Mutating a helical minibinder against a bacterial RNA phosphodiesterase

The target was an RNA 2',3'-cyclic phosphodiesterase from Bacillales. Its binding site was made of strands and neighboring loops, with a mixture of aromatic, polar and charged side chains.

Target sequence: MSNLSHYFIAIPLNHALKDYFSIWQDSLKEQLPYKQWPHKEDLHITLKFLGPVEPNKLNDLINKLKGIEQLKEFELTVGTIGTFGNPLKPRVLWAGVEKTDELVVLHNQVEECAERVGFAKENREYRPHITLAKKWAEGRNNGSLAGIKNSYNDQRKLYVKEVVIYQIFPSKSPKYEIIQSYHLA

The starting minibinder had 67 residues, with two helices joined by a loop: MTERERRREELYRAYHEAVRAQMRAFRELVDARVAAGEETEDALAFDDVLFDIHDDLYEVLQRALRQ

The two are predicted to dock like this:
Amino acid sequence: MSNLSHYFIAIPLNHALKDYFSIWQDSLKEQLPYKQWPHKEDLHITLKFLGPVEPNKLNDLINKLKGIEQLKEFELTVGTIGTFGNPLKPRVLWAGVEKTDELVVLHNQVEECAERVGFAKENREYRPHITLAKKWAEGRNNGSLAGIKNSYNDQRKLYVKEVVIYQIFPSKSPKYEIIQSYHLA
Amino acid sequence: MTERERRREELYRAYHEAVRAQMRAFRELVDARVAAGEETEDALAFDDVLFDIHDDLYEVLQRALRQ
Repeated sequence: MSNLSHYFIAIPLNHALKDYFSIWQDSLKEQLPYKQWPHKEDLHITLKFLGPVEPNKLNDLINKLKGIEQLKEFELTVGTIGTFGNPLKPRVLWAGVEKTDELVVLHNQVEECAERVGFAKENREYRPHITLAKKWAEGRNNGSLAGIKNSYNDQRKLYVKEVVIYQIFPSKSPKYEIIQSYHLA
Repeated sequence: MTERERRREELYRAYHEAVRAQMRAFRELVDARVAAGEETEDALAFDDVLFDIHDDLYEVLQRALRQ
């Protein structure tokens, strides 16, 4: 029985940042009614979601993405706390990601490589972030998020050295497995 | 290949095409709202919504197949 596997392209966090943000998640679970808190090993910065991919198309993408290895390593800042969604019950809680010129170039190259293989190009503005929690369960934000943003305002450096293709295993925890890595110059 | 195996592969193909069609429709809807000046919070959470949709549908399929 054959079904298609699902994939996405991302910047993985290093071990230190996974531990760092997992401490945030553990504390915030006690304060915020989110249904889902990604496993620390699954924390990442998404570059492109792919969905179900045919094996031959995946191989073509893997080969085309090698071109990003010409881009140099770069640094960006991660942190503070932000949200997406209705301010009274925000869908997503995230750690911020600095949108450097180098990150924009990397994202554009990923989009271009994927388009040449036949994936739809994203036309929306890229909004890099690290999802810490999602799916607000119930109740309203009574101002607790403002206090949380004040308490979780620390920032860290991420040296972007690697881009990966993750395979998704939704019944596992952690649920993402690296099937291909690319190392920046 | 048996007729049962062939029908199963056709069902998987139809399922994956439906997932891709839903992704396109969601993207087009959000793009249209943004173009009209209605950049909603759902548009800001676009990638996370795509992950949710795929996780939910993919998990249901895996359970139906007794994975």

All structures and binding effects described here were predicted by computation, and none was measured. Each design was made from the best one so far, the incumbent, and compared with it.

The first design carried F51I in helix 2. The starting binder could not be placed reliably on the target, so Phe51 had no assignable partners. The mutation ranked worse and was dropped. The variant could not be placed either, leaving only the inference that a smaller, β-branched side chain suited this helical position less well than an aromatic ring.

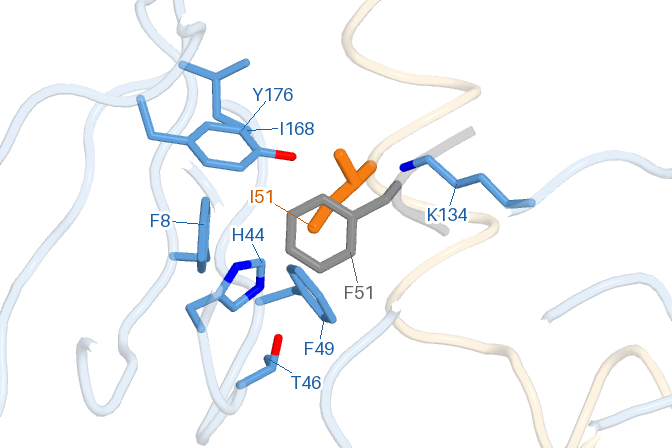
F51I, with the old side chain in gray, the new one in orange and target residues in blue, including Phe8, Phe49 and Tyr176. These views use one predicted model apiece and draw its polar contacts as dashes; the text counts only contacts that most of the models share.

D56Y replaced Asp56 in helix 2, whose partners were likewise unknown. It ranked about the same, and the starting sequence stayed. The binding position remained unresolved, so there were no contacts to explain why trading an acid for an aromatic ring mattered so little.

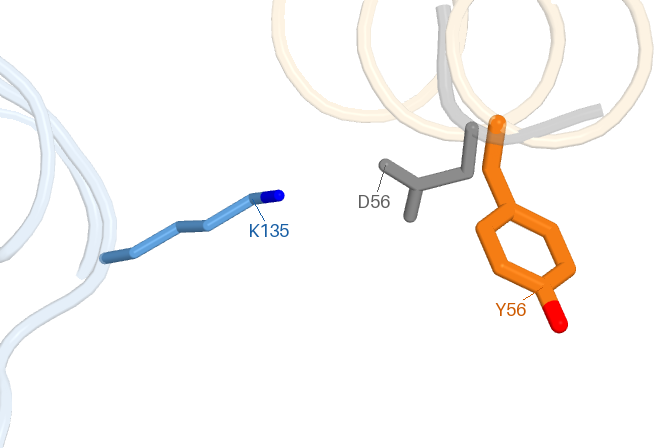
D56Y beside target Lys135.

E59D shortened Glu59, another helix 2 residue without defined partners, by one methylene. This was computed to be favorable and became the incumbent. The binder now had a definite position on the target, although Asp59 itself made no consistent contact. The effect may have been indirect, and the contacts did not explain it.

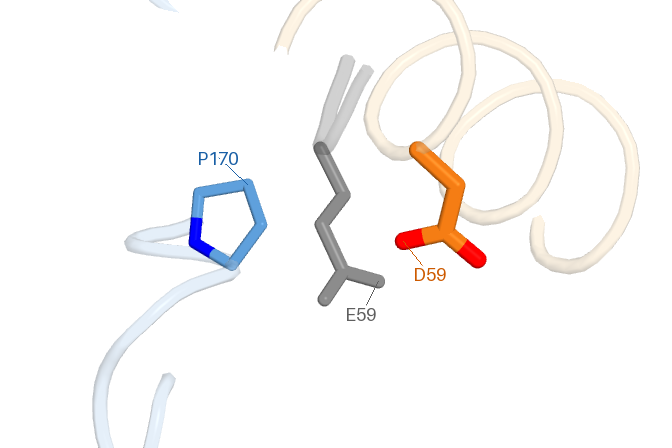
E59D with target Pro170.

Y12E+M23L+L44G changed both helix 1 and the loop. Binder Tyr12 had rested against target Asn3, Met23 against target Phe49, and Leu44 against target Phe84 and Arg127. The combination ranked worse and was set aside. It had no dependable placement. Removing an aromatic ring, reshaping a hydrophobic contact and deleting a loop side chain could each have cost packing, but their effects could not be separated.

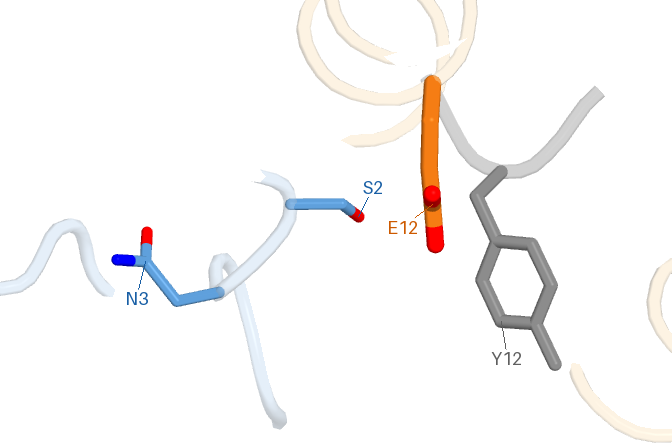
Y12E near target Ser2 and Asn3.

V49M+D55P altered helix 2, where Val49 had lain against target Arg91 and Asp55 had formed a salt bridge with target Lys175. The pair was computed to be strongly unfavorable and was discarded. No reliable complex emerged. Proline was the natural suspect, since it removes both the charge and a backbone NH needed for helical hydrogen bonding, though the longer methionine may have contributed.

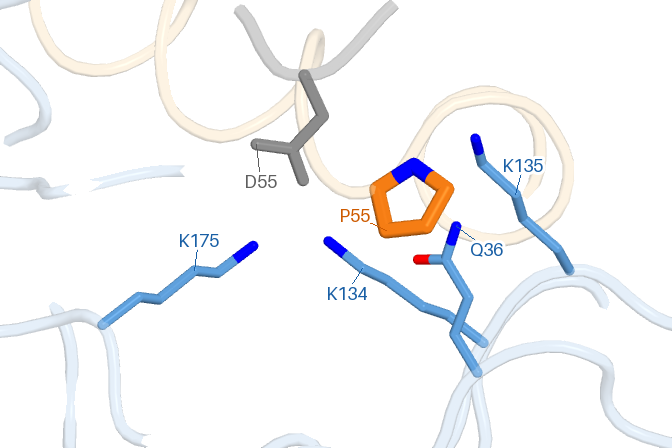
D55P laid onto the earlier design's pose, with target Gln36, Lys134, Lys135 and Lys175.

F51T returned to binder Phe51, which in the incumbent sat against target Phe8 and Phe49. Threonine ranked worse and was not kept. The binder's position again became uncertain. Like isoleucine, threonine is smaller and β-branched, so both results suggested that these target aromatics favored a broad ring and that hydrophobicity alone was insufficient.

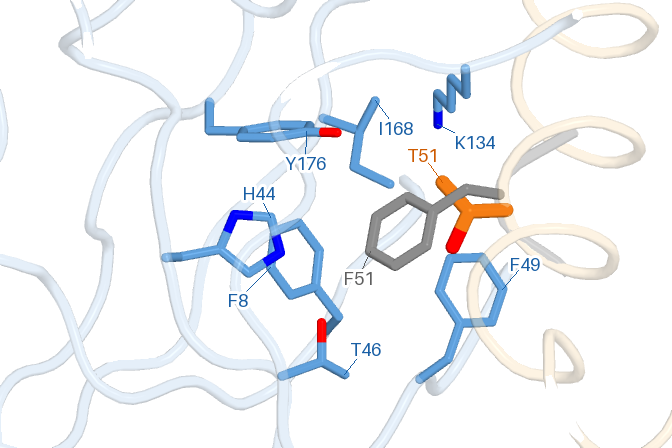
F51T among target residues including Phe8, Thr46, Phe49 and Tyr176.

L44Q put an amide in the binder loop, where Leu44 had contacted target Phe84 and Arg127. It ranked far better and became the incumbent. Gln44 still packed against target Phe84, gave up the Arg127 contact and added a hydrogen bond to the backbone of target Gly85. Glutamine probably suited this spot because its methylenes could cover the ring while its polar tip paired with exposed backbone.

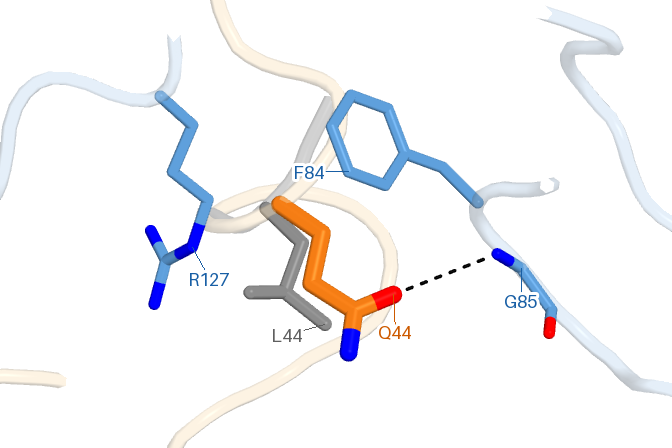
L44Q with target Phe84, Gly85 and Arg127.

L50V trimmed Leu50, a helix 2 residue lying against target Phe49. The change was computed to be strongly unfavorable, so leucine stayed. Val50 still reached that ring, but contacts shifted elsewhere. Binder Glu41, Asp48 and Asp52 gained packing against target Arg91, His129 and Lys134, respectively, while binder Tyr15, His16 and Val19 all lost target His6. The shorter side chain may have made the binder settle differently, at the expense of helix 1.

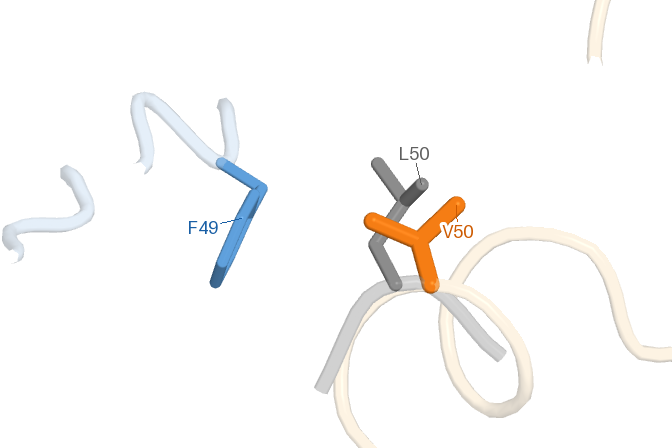
L50V next to target Phe49.

D48T+L50F enlarged that same leucine and replaced binder Asp48, which had touched target Val92 and hydrogen-bonded to target His129 and Thr131. This design ranked far worse and was dropped. It could not be positioned with confidence. Threonine may have failed to reproduce the carboxylate's hydrogen bonds, or the new ring may have crowded target Phe49, but neither mutation was tested alone.

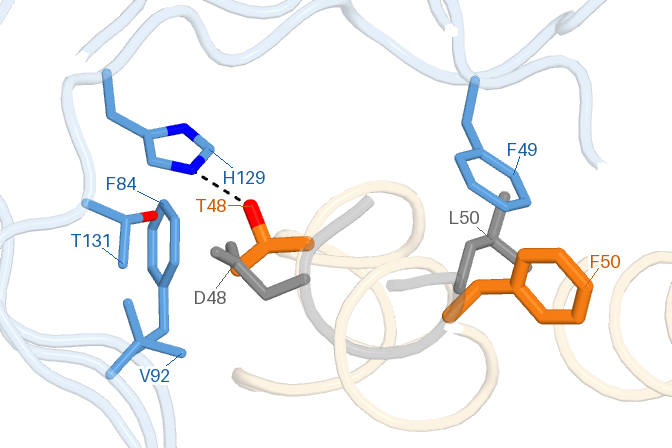
D48T+L50F with target Phe49, Phe84, Val92, His129 and Thr131.

A45G+F46Y sat at the junction of the loop and helix 2. Binder Ala45 had contacted target Phe84, and Phe46 had lain against target Glu122 and Arg124. The pair was computed to be favorable, and both were carried forward. Gly45 only grazed target Phe84 and Arg91, Tyr46 kept the old ring's partners, and binder Asp52 lost a salt bridge to target Arg91. These contacts offered no clear explanation. Glycine might have eased the turn into the helix, or the tyrosine hydroxyl might have suited its charged surroundings.

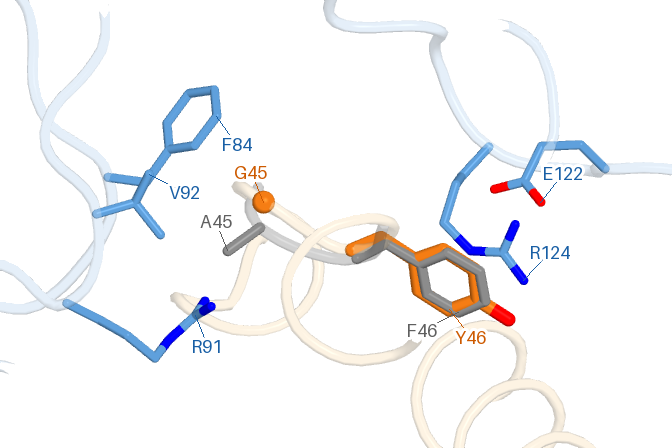
A45G+F46Y with target residues including Phe84, Arg91, Glu122 and Arg124.

E9D+Y15F+E39D combined conservative swaps. In helix 1, Glu9 had brushed target Met1 and Tyr15 had packed against target His6, while Glu39 in the loop had paired with target Arg127. The result ranked better and took over as incumbent. Asp9 packed against and hydrogen-bonded to target Ser2, and Phe15 and Asp39 preserved the earlier interactions. Binder Arg27 gained packing with target Glu122 and binder Phe51 with target Thr46, while binder Tyr12 lost target Asn3. A subtly closer fit was plausible, but no single mutation could take the credit.

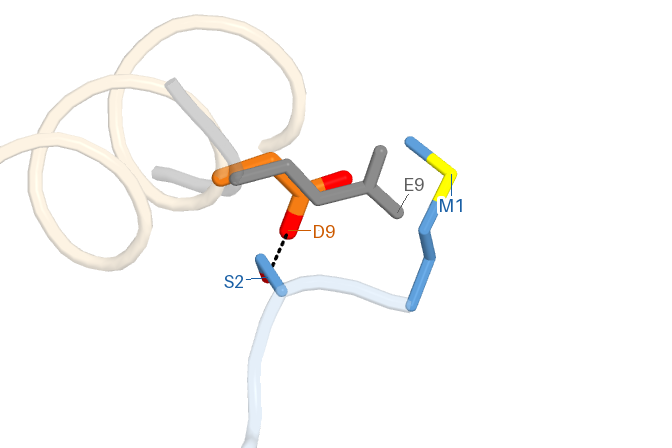
E9D beside target Met1 and Ser2.

R8W+G45I+F51P spanned both helices and the loop. Binder Arg8 and Gly45 had made only glancing contact with target Ser2 and Phe84, respectively, whereas Phe51 had nestled among target Phe8, Thr46, Phe49 and Tyr176. Computed to be strongly unfavorable, the set was rejected. It yielded no trustworthy placement. Losing the ring to a helix-breaking proline fitted the earlier results at position 51, although the added bulk at the other positions could also have hurt.

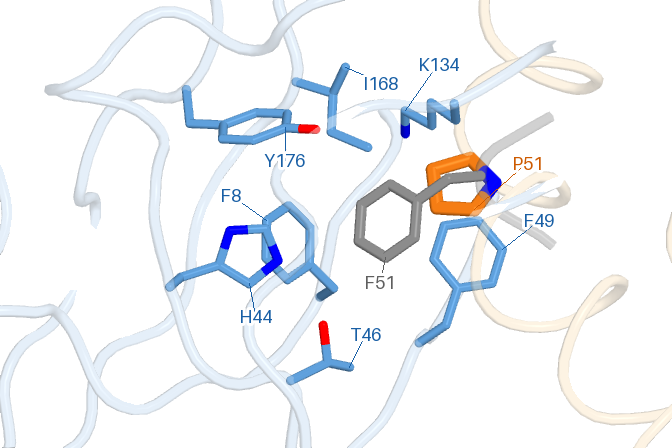
F51P with target residues including Phe8, Thr46, Phe49 and Tyr176.

R13A removed most of Arg13, a helix 1 side chain that had only skimmed target Met1. The ranking was essentially unchanged, and the incumbent stayed. Ala13 made a similarly faint contact with target Ser2, suggesting that this position contributed little to the interface.

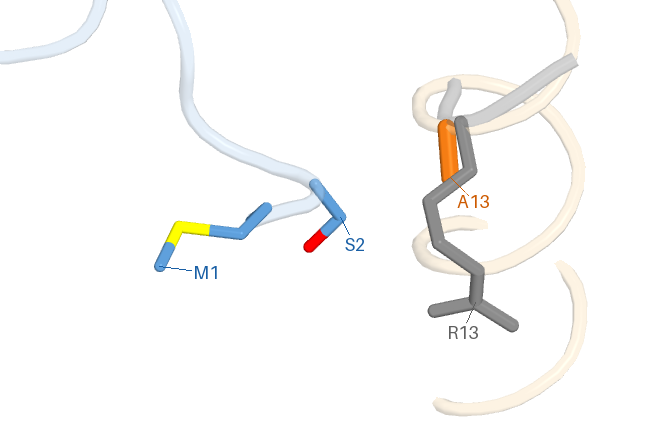
R13A near target Met1 and Ser2.

E38R reversed the charge of Glu38, a loop residue with no persistent target contact. It ranked worse and was not adopted. Arg38 found no steady partner either. Binder Val30 gained contact with target Arg124, but binder Asp9 lost its hold on target Ser2, and binder Arg27 lost its packing against target Glu122. The cause was presumably indirect, perhaps a less suitable charge on a loop that approached target arginines.

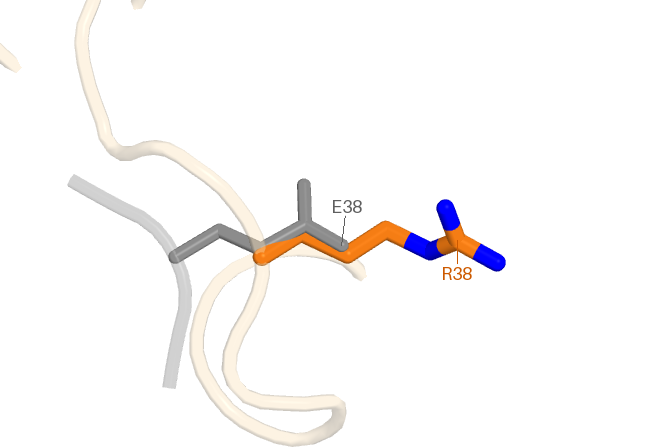
E38R, with no target residue close enough to be drawn.

D31Y+D52Q+H54M changed both helices. Binder Asp31 had scarcely reached target Arg124. Binder Asp52 had rested against target Lys135 and formed salt bridges with target Lys134 and, once more in this incumbent, Arg91. Binder His54 had contacted target His6, Ile168 and Pro170. The design ranked far worse and was discarded. Its binding position was unresolved. Neutralizing an acid within a basic cluster was a likely cost, but it could not be separated from the other two changes.

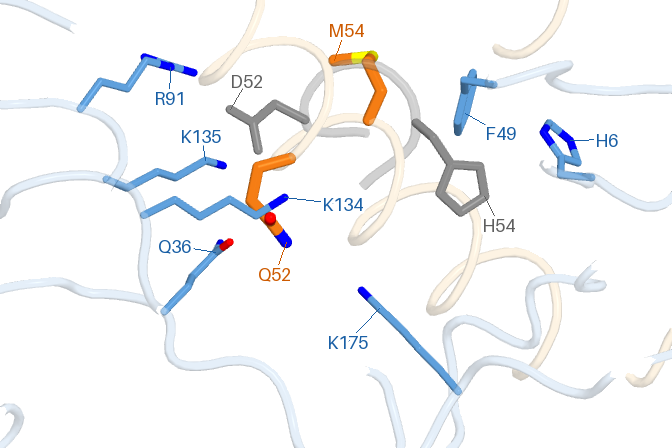
D52Q+H54M laid onto the earlier design's pose, with target residues including His6, Arg91, Lys134 and Lys135.

R24K exchanged one basic side chain for another in helix 1, where Arg24 had no regular target partner. It was computed to be roughly neutral and was not retained. Lys24 also stayed out of the interface. Binder Asp9 lost its interactions with target Ser2, which suggested that they were not essential.

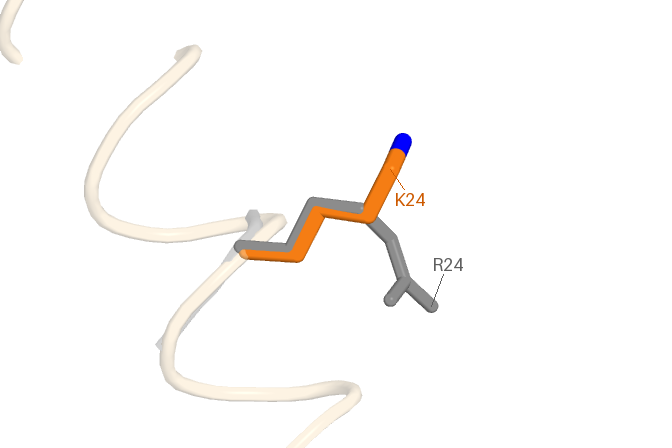
R24K, with no target residue within drawing range.

Q22G+A43V replaced Gln22 in helix 1, which had no stable target contact, and Ala43 in the loop, which had lightly touched target Arg127. It ranked about level with the incumbent, which stayed. Gly22 remained without a partner, and Val43 just reached target Arg91. The salt bridge to target Arg127 passed from binder Asp39 to Glu41, which left target Gly85. Binder Arg27 traded packing against target Glu122 for a backbone hydrogen bond to target Arg124, which binder Val30 also contacted. These gains and losses may have roughly cancelled.

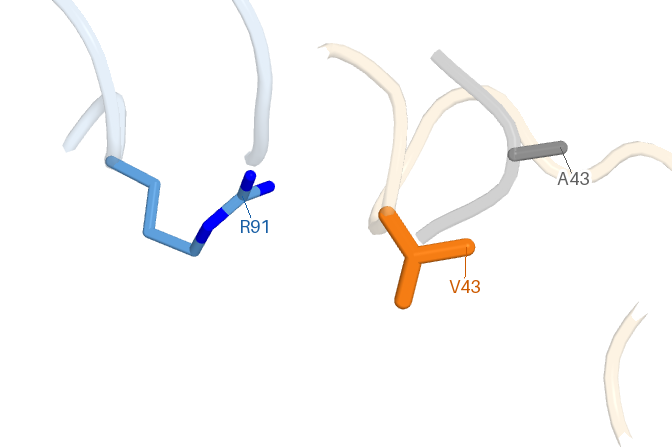
A43V with target Arg91, the old binder laid onto the new pose.

The best design overall was the one produced by E9D+Y15F+E39D, which also inherited E59D, L44Q and A45G+F46Y. It ranked far better than the start and had a confidently predicted interface.

Final sequence: MTERERRRDELYRAFHEAVRAQMRAFRELVDARVAAGEDTEDAQGYDDVLFDIHDDLYDVLQRALRQ

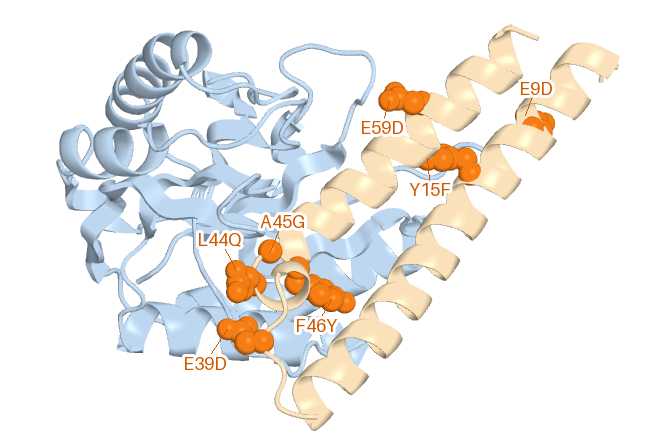
The whole final complex, with the target in pale blue, the binder in pale orange and side chains that differ from the start as orange spheres.

For this target, the predictions favored a hydrophobic center bordered by acids. Binder Phe51 supplied an aromatic ring against target Phe8, Phe49 and Tyr176, and every design that replaced it ranked worse. Binder Leu50 and Met23 covered target Phe49, with leucine strongly preferred over valine at position 50. Around that center, binder Asp48 hydrogen-bonded to target His129 and Thr131, Asp52 paired with target Arg91 and Lys134, and Asp55 paired with target Lys175. Those acids looked worth keeping, although each was changed only alongside other residues. Binder Phe15, His16, Val19 and His54 extended the modelled interface around target His6.

In the binder loop, the clearest preference was for glutamine at position 44, able to pack against target Phe84 while offering a polar tip. Gly45 with Tyr46 was favored as a pair, and Asp59 in helix 2 helped without a steady contact. Binder positions 13, 22, 24 and 43 tolerated the substitutions tried. The predictions argued against smaller β-branched residues at binder positions 50 and 51 and arginine at 38, and, on the evidence of combined mutations, against putting proline in helix 2 or removing its acids at 48, 52 and 55.